# Refining a nanobody against a CGGC domain-containing protein

The target is a CGGC domain-containing protein from Eubacteriales, and the sequence used may represent just one domain of it.

Target sequence: MKIAIVNCLKANGVCTGAACLEAMNRRTKSFAAYEDRDVQLCAFMRCSGCGNMVETDEGMAEKMERLLSMKPDAVHFGKCTEKDGQLCETLRSLKEKLERAGISIVMGTH

The binder is a nanobody (VHH), numbered sequentially along its chain.

Starting sequence: EVQLVESGGGTVQPGGSLRLSCEVSGTFFIILIMGWDRQAPGKQRELVATINKYGKIKYADSVKGRFAISRDKDKNTVYLEMNNLKPEDTAVYYCDVLFFNKRTRRIRDSWGQGTQVTVSS

Structure prediction before any mutation:
Amino acid sequence: MKIAIVNCLKANGVCTGAACLEAMNRRTKSFAAYEDRDVQLCAFMRCSGCGNMVETDEGMAEKMERLLSMKPDAVHFGKCTEKDGQLCETLRSLKEKLERAGISIVMGTH
Amino acid sequence: EVQLVESGGGTVQPGGSLRLSCEVSGTFFIILIMGWDRQAPGKQRELVATINKYGKIKYADSVKGRFAISRDKDKNTVYLEMNNLKPEDTAVYYCDVLFFNKRTRRIRDSWGQGTQVTVSS
């Protein structure tokens, strides 16, 4: 099974990704469903920043194209991708397009 | 910049079959996702089926096992084979394409004008 992790650029100043990777490696939290399965992490990415959607930002568009090329079965969005309890606008657009492509979206990594 | 040409709609009896096609033409684009939405009178537009550049397919639950989406490897053409059609499948069917524009380096959508599918006795 192939998966990817998507995090928020705003968290980059303090986030090492360690909690997400630990949860994945130990099959805890949102990764518990994979306990009996081999999992391949094919991408670990941050968004291109607030307001930089795939429709308006070259970097975010390229990130989406590259993510699709890795053929993930599921994409896990970290808690840092939420703003006021809601997925940020940049990643909401990405999420909608990935879902339309048949890729499972899982909110939260830990 | 991209042009979509839809064909294959029409009227059939319940249990009948239709094949929709959508040819995408133009320059400086990479197709990421192709598919079909539909909208029946008085209802919201809904996804029917999609196929991405790498072969992953999604169907709406209401059409699984009856509809088949496919793509021509040599053309930017998507097909929707609709079998065992029911009156509730009556709708305008829209071809939808999500593509990477190589000139602007942005992701864009494009839609067809729609083609009517009517299933009536």
């Amino acid at each position: 099974m192939k998966i990817a992790i998507v995090n928020c650029l705003k968290a980059n100043g303090v986030c090492t990704g360690a909690a997400c990777l630990e949860a994945m490696n130990r099959r805890t939290k949102s990764f518990a469903a994979y306990e009996d399965r081999d999992v391949q992490l094919c991408a670990f990415m941050r968004c291109s920043g607030c307001g930089n959607m795939v429709e308006t930002d070259e970097g975010m568009a390229e990130k989406m194209e590259r993510l699709l090329s890795m053929k993930p079965d599921a994409v896990h969005f970290g808690k840092c991708t939420e703003k006021d309890g809601q997925l940020c606008e940049t990643l909401r657009s990405l999420k909608e397009k990935l879902e339309r492509a048949g890729i499972s979206i899982v909110m939260g990594t830990h | 910049e991209v042009q979509l040409v839809e064909s294959g709609g029409g009227t059939v009896q319940p249990g009948g079959s239709l094949r929709l096609s959508c040819e995408v033409s133009g320059t400086f684009f990479i197709i990421l996702i192709m598919g079909w939405d539909r909208q029946a009178p008085g209802k919201q537009r809904e996804l029917v089926a999609t196929i991405n550049k790498y072969g992953k397919i999604k169907y709406a639950d209401s059409v699984k096992g009856r509809f088949a989406i496919s793509r021509d490897k040599d053309k930017n053409t998507v097909y929707l084979e609709m079998n065992n059609l029911k009156p509730e499948d009556t709708a305008v069917y829209y071809c939808d394409v999500l593509f990477f524009n190589k000139r602007t380096r942005r992701i864009r959508d494009s839609w067809g004008q729609g083609t009517q599918v009517t299933v009536s006795s």

The site spanned two target helices, one bearing E58 to L68 and the other K97 to A101, together with neighboring loops. All structures and binding outcomes here were computed, not measured. Each candidate was built on the template, the best design so far, and compared with it.

## R105Y + I107T

In CDR3, R105 formed salt bridges with target E58 and E62, while I107 packed against target V54, A61 and M64 and shared a backbone hydrogen bond with V54. Relative to the template, predicted affinity fell sharply.

No reliable binding pose emerged. Losing a positive charge and shrinking a hydrophobic anchor could both have contributed.

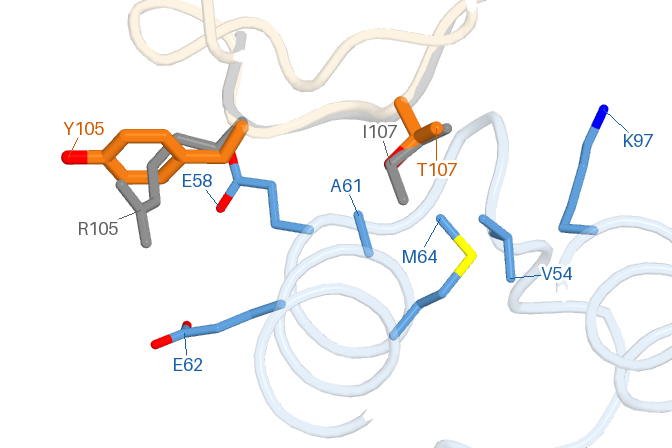
R105Y + I107T near target V54, E58, A61, E62 and M64, with old side chains in gray, new ones in orange and target residues in blue. In every panel, a dashed line is a polar contact in that particular model; a bond that most other predictions lack is treated as absent in the text.

## L32A + F100G

L32 in CDR1 rested on target L68, and F100 in CDR3 on target A61. The short version: likely much worse binding.

The complex could not be modelled with confidence. Both changes stripped away nonpolar surface, and glycine may also have loosened CDR3.

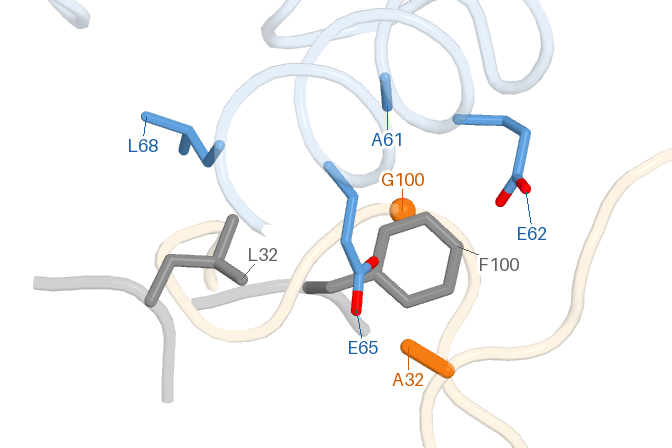
L32A + F100G beside target A61, E62, E65 and L68.

## K56R + F100M

K56 in CDR2 lay against target G102 and I103, and F100 against target A61. This variant was predicted to bind more strongly and became the template.

R56 added a salt bridge to target D73, a hydrogen bond to the P72 backbone and packing on A101. M100 touched both A61 and E65, although binder L32 lost contact with L68. Arginine's broad charged tip and methionine's flexibility may each have helped.

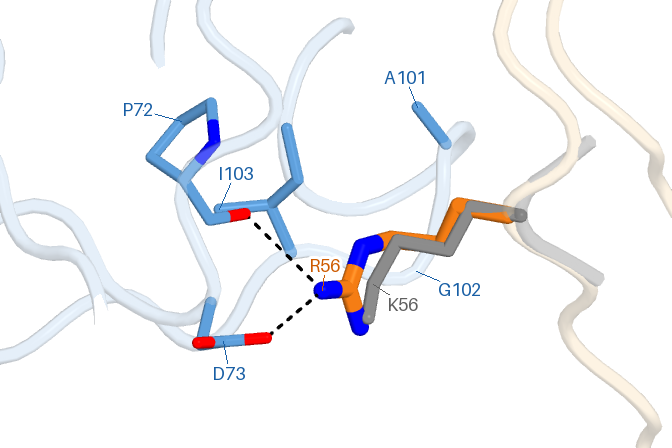
K56R among target P72, D73, A101, G102 and I103.

## N52V + V97D

N52 in CDR2 only grazed target L68 and A101, and V97 in CDR3 scarcely reached target R100. The prediction: a far worse binder.

No credible pose was found, which such faint contacts do not explain. Position 97 probably faces the nanobody's core, where a charge would be costly.

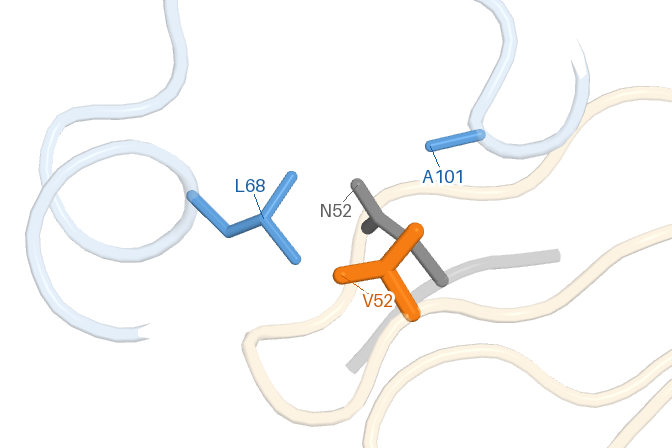
N52V next to target L68 and A101.

## V97R + D109P

In CDR3, V97 lay at the fringe of target R100, with which D109 then formed a salt bridge. These changes were expected to make the nanobody bind much worse.

The model gave no dependable pose. Either charge at position 97 had now accompanied a large loss, consistent with a structural role, though proline could also have distorted the loop.

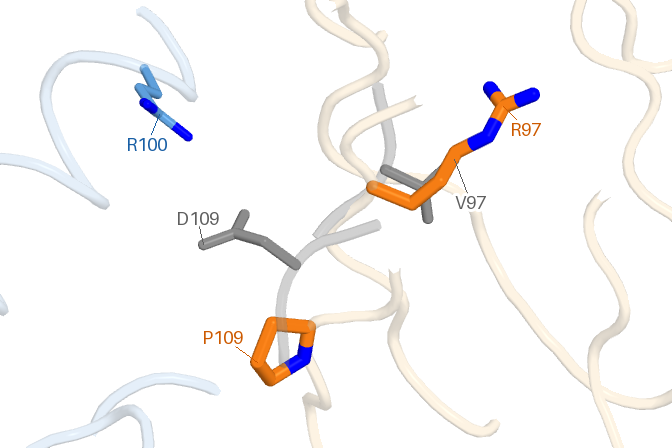
V97R + D109P near target R100.

## R105K + I107Y

R105 packed on target E58 and paired with E62, while I107 sat against target V54, A61 and M64. Modelled affinity dropped far below the template's.

The binding pose became uncertain even though lysine preserved the charge. Tyrosine may have been too bulky, or lysine a poor substitute for arginine.

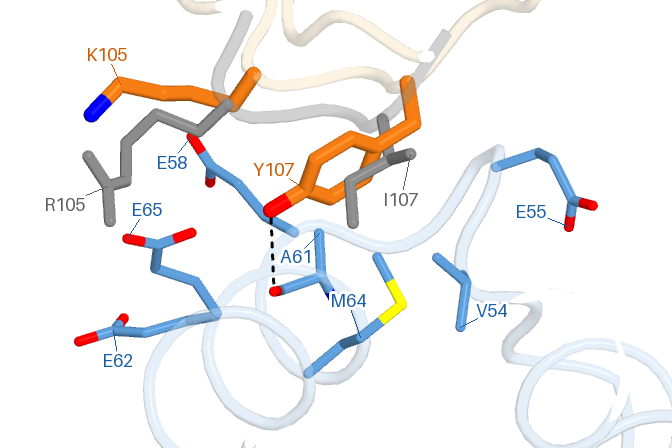
R105K + I107Y facing target V54, E58, A61, E62 and M64.

## R106L

R106 in CDR3 lay along target E55, T56, D57 and E58, hydrogen bonding to the T56 backbone. In short, binding was predicted to improve, and R106L was carried forward.

Leucine kept the packing without the hydrogen bond, and binder K53 lost its salt bridge to target E65. Despite the acidic surroundings, arginine had formed no salt bridge here. A compact nonpolar side chain probably covered this stretch at a lower cost in lost flexibility and hydration.

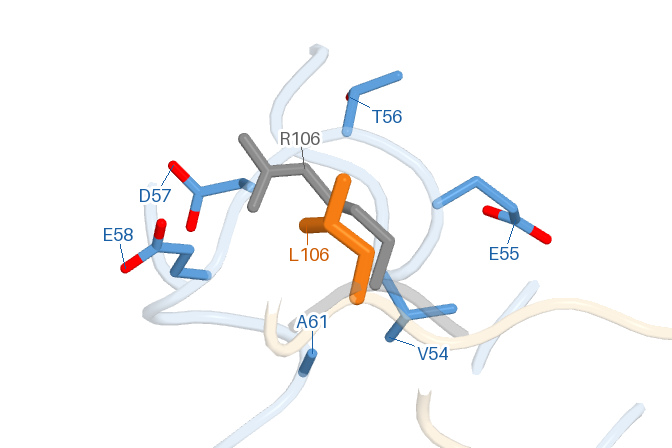
R106L along target E55, T56, D57 and E58.

## Y54M + L106N

Y54 in CDR2 hydrogen bonded to target E65 and packed on L68, S69 and K71, while L106 covered target E55 to E58. This candidate was a weaker predicted binder than the template.

M54 retained only S69 and K71. N106 touched only E55, hydrogen bonding to its backbone. Contacts shifted elsewhere too, but reduced coverage at both positions plausibly explained the loss.

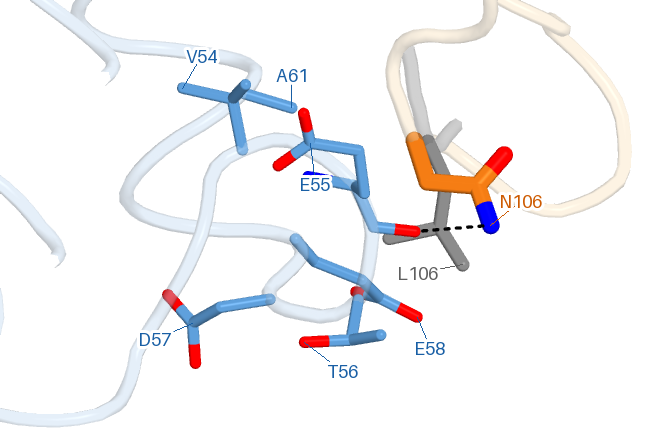
L106N beside target E55, T56, D57 and E58.

## R105S + L106E

R105 paired with target E62, and L106 lined the target's E55 to E58 stretch. The computed outcome: a much worse binder.

No convincing pose remained. Removing a positive charge and adding a negative one beside so many target carboxylates probably caused repulsion.

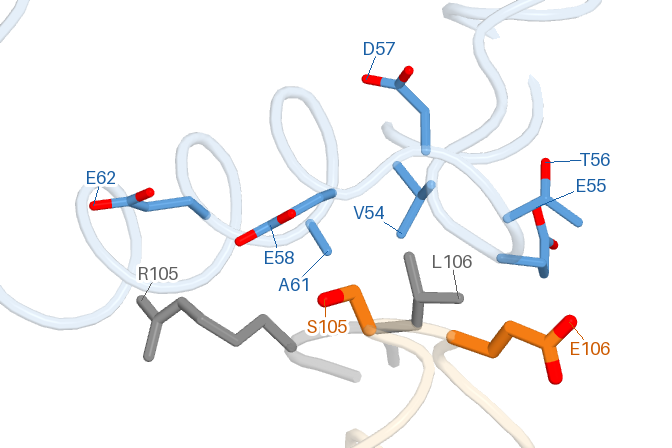
R105S + L106E near target E55, D57, E58 and E62.

## K58Q + R105F

K58 in CDR2 hydrogen bonded to the backbone of target E99 and touched G102, while R105 contacted target E58 and E62. The pair made the nanobody bind worse in the prediction.

Q58 kept lysine's contacts and added a hydrogen bond to the target R100 backbone. F105 still packed on E58 but could not form the E62 salt bridge. Lost positive charge at either position may have outweighed the extra bond.

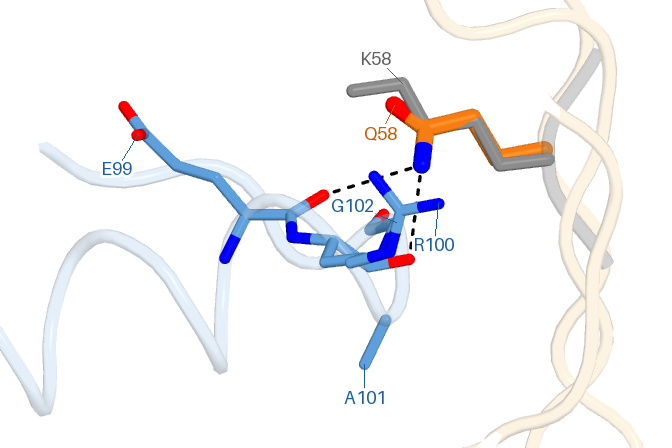
K58Q against target E99, R100, A101 and G102.

## Y54W + I107Q

Y54 contacted target E65, L68, S69 and K71, and I107 nestled against target V54, A61 and M64. Compared with the template, predicted affinity was lowered.

W54 kept the packing but lost the E65 hydrogen bond. Q107 kept isoleucine's contacts and added a hydrogen bond to the A61 backbone, while binder M100 lost A61 and R105 switched from E62 to E65. A polar amide may have suited this nonpolar patch poorly, though tryptophan could share the blame.

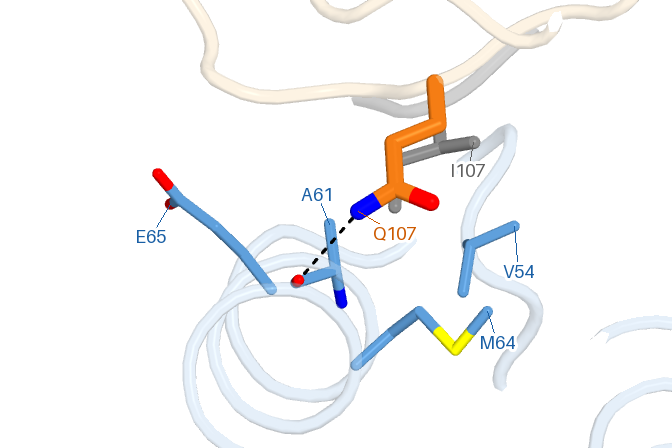
I107Q among target V54, A61, M64 and E65.

## K58V + L106R

K58 reached the target E99 backbone and G102, while L106 packed along target E55 to E58. The short version: likely worse binding.

V58 touched only G102, and R106 recovered its hydrogen bond to T56. Since leucine had already outperformed arginine as a lone change, the reversal probably contributed, leaving valine's share unclear.

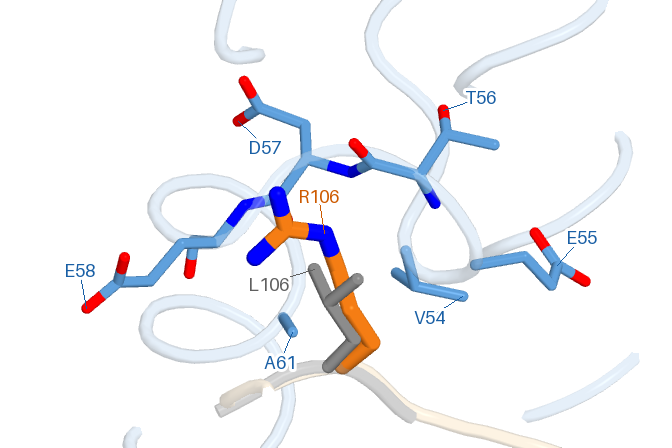
L106R along target E55, T56, D57 and E58.

## R56I + R105N

R56 engaged target P72, D73, A101 and G102, and R105 engaged target E58 and E62. This variant was modelled as weaker than the template.

I56 kept only G102, and N105 only E58. Salt bridges vanished at both positions, a likely reason for the decline.

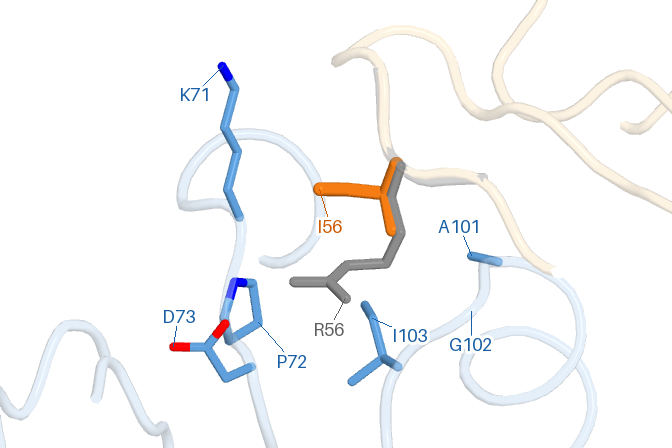
R56I near target P72, D73, A101 and G102.

## I33V + K53S

I33 in CDR1 packed on target A101, while K53 in CDR2 by now barely reached target E65. The prediction: a better binder, which became the template.

V33 still touched A101, and S53 made no lasting contact. Binder N52 now packed on A101 and hydrogen bonded to its backbone. Binder Y54 gave up E65 and S69 and took over the hydrogen bond to the P72 backbone from R56. The smaller side chains may together have let CDR2 settle more favorably.

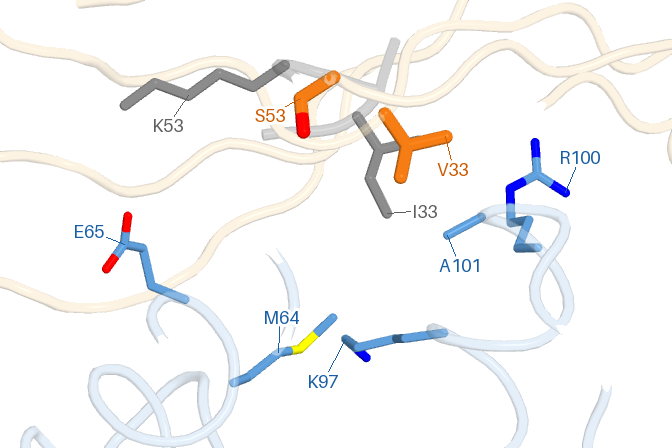
I33V + K53S with target M64, E65, K97, R100 and A101.

## T50F + R108N

T50 in CDR2 packed on target R100 and hydrogen bonded to its backbone, while R108 in CDR3 hydrogen bonded to the target E55 backbone. These changes left expected binding about the same, so the template stayed.

F50 kept only the packing, and N108 hardly touched E55. Binder D109 replaced D37 as a salt-bridge partner of R100, and K58 lost its E99 bond. The larger phenylalanine surface may have offset the missing hydrogen bonds.

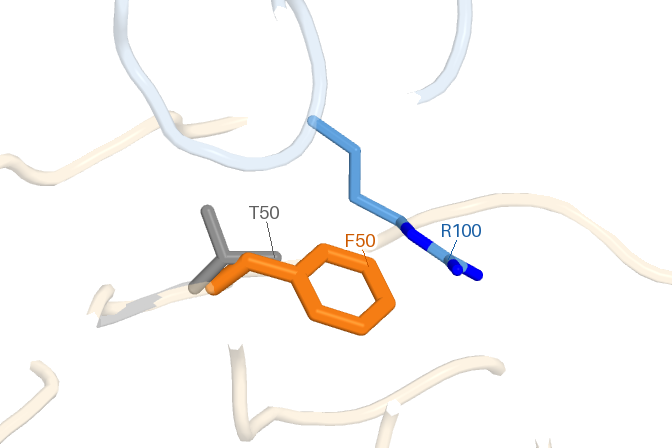
T50F beside target R100.

## T104H

T104 in CDR3 only brushed target E58. Predicted affinity was neither appreciably raised nor lowered, and the change was not kept.

Histidine was just as peripheral, suggesting an exposed, tolerant position. Binder R105 stopped packing on E58 without evident cost.

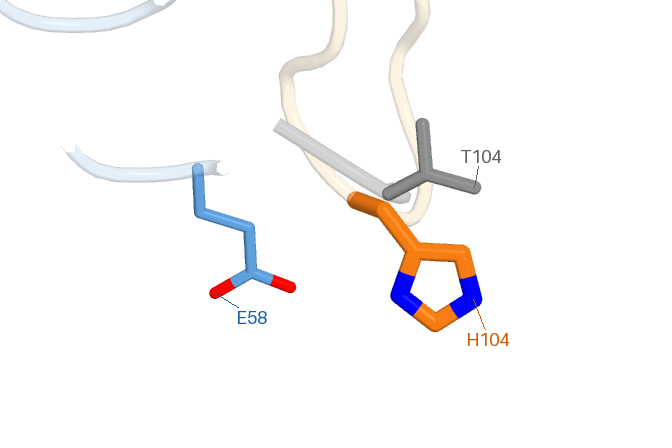
T104H near target E58.

## L98I + K102L

In CDR3, L98 packed on target K97, and K102 had no consistent target contact. In short, there was likely no change in binding, and the template was retained.

I98 reached both K97 and R100, while L102 remained off the interface. Binder D109 gained a salt bridge to target K97 as R105 lost its own to E62, so gains and losses may have cancelled.

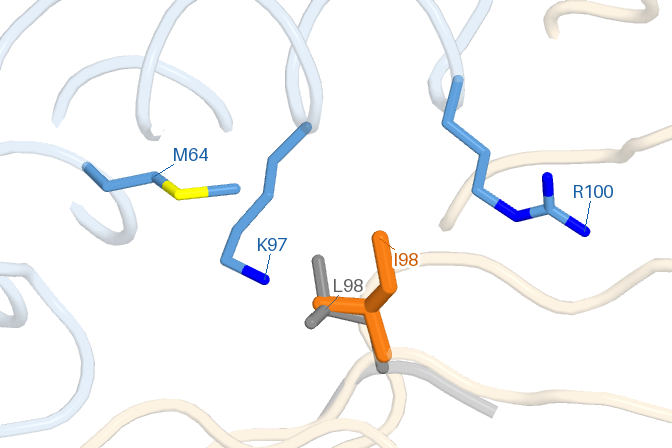
L98I beside target M64, K97 and R100.

## The final design

The best design carried I33V + K53S + K56R + F100M + R106L. It had a confidently modelled interface and was predicted to bind far better than the starting nanobody.

Final sequence: EVQLVESGGGTVQPGGSLRLSCEVSGTFFIILVMGWDRQAPGKQRELVATINSYGRIKYADSVKGRFAISRDKDKNTVYLEMNNLKPEDTAVYYCDVLFMNKRTRLIRDSWGQGTQVTVSS

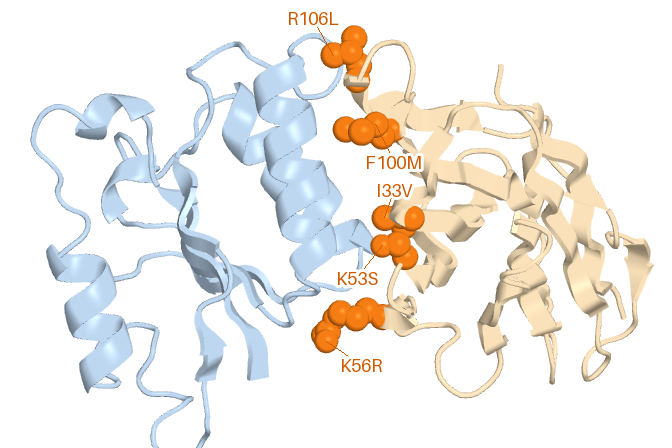
The final complex, with the target in pale blue, the binder in pale orange and the changed side chains as orange spheres.

## What this target wants from a binder

In CDR3, the predictions favored leucine at 106 along target E55 to E58, and isoleucine at 107 against target V54, A61 and M64. They also favored arginine at 105 beside the acidic helix, although its E62 salt bridge could be traded for other contacts. Methionine at 100 suited target A61 and E65.

In CDR2, the favored set was arginine at 56 facing target D73, tyrosine at 54 against L68, K71 and P72, lysine at 58 by the E99 backbone, and a small serine at 53. CDR1 supplied nonpolar packing through L32 and V33. Binder D37 and D96 paired with target R100, but neither was varied.

The predictions argued against charge at binder position 97, an acidic residue at 106, replacing R105 or I107, and trimming positions 32 and 100 together. Most of these lessons came from paired changes, so individual contributions remain uncertain. Overall, the predictions favored well-fitted nonpolar packing flanked by positive charges near the target's acidic residues, and extra hydrogen bonds did not guarantee a gain.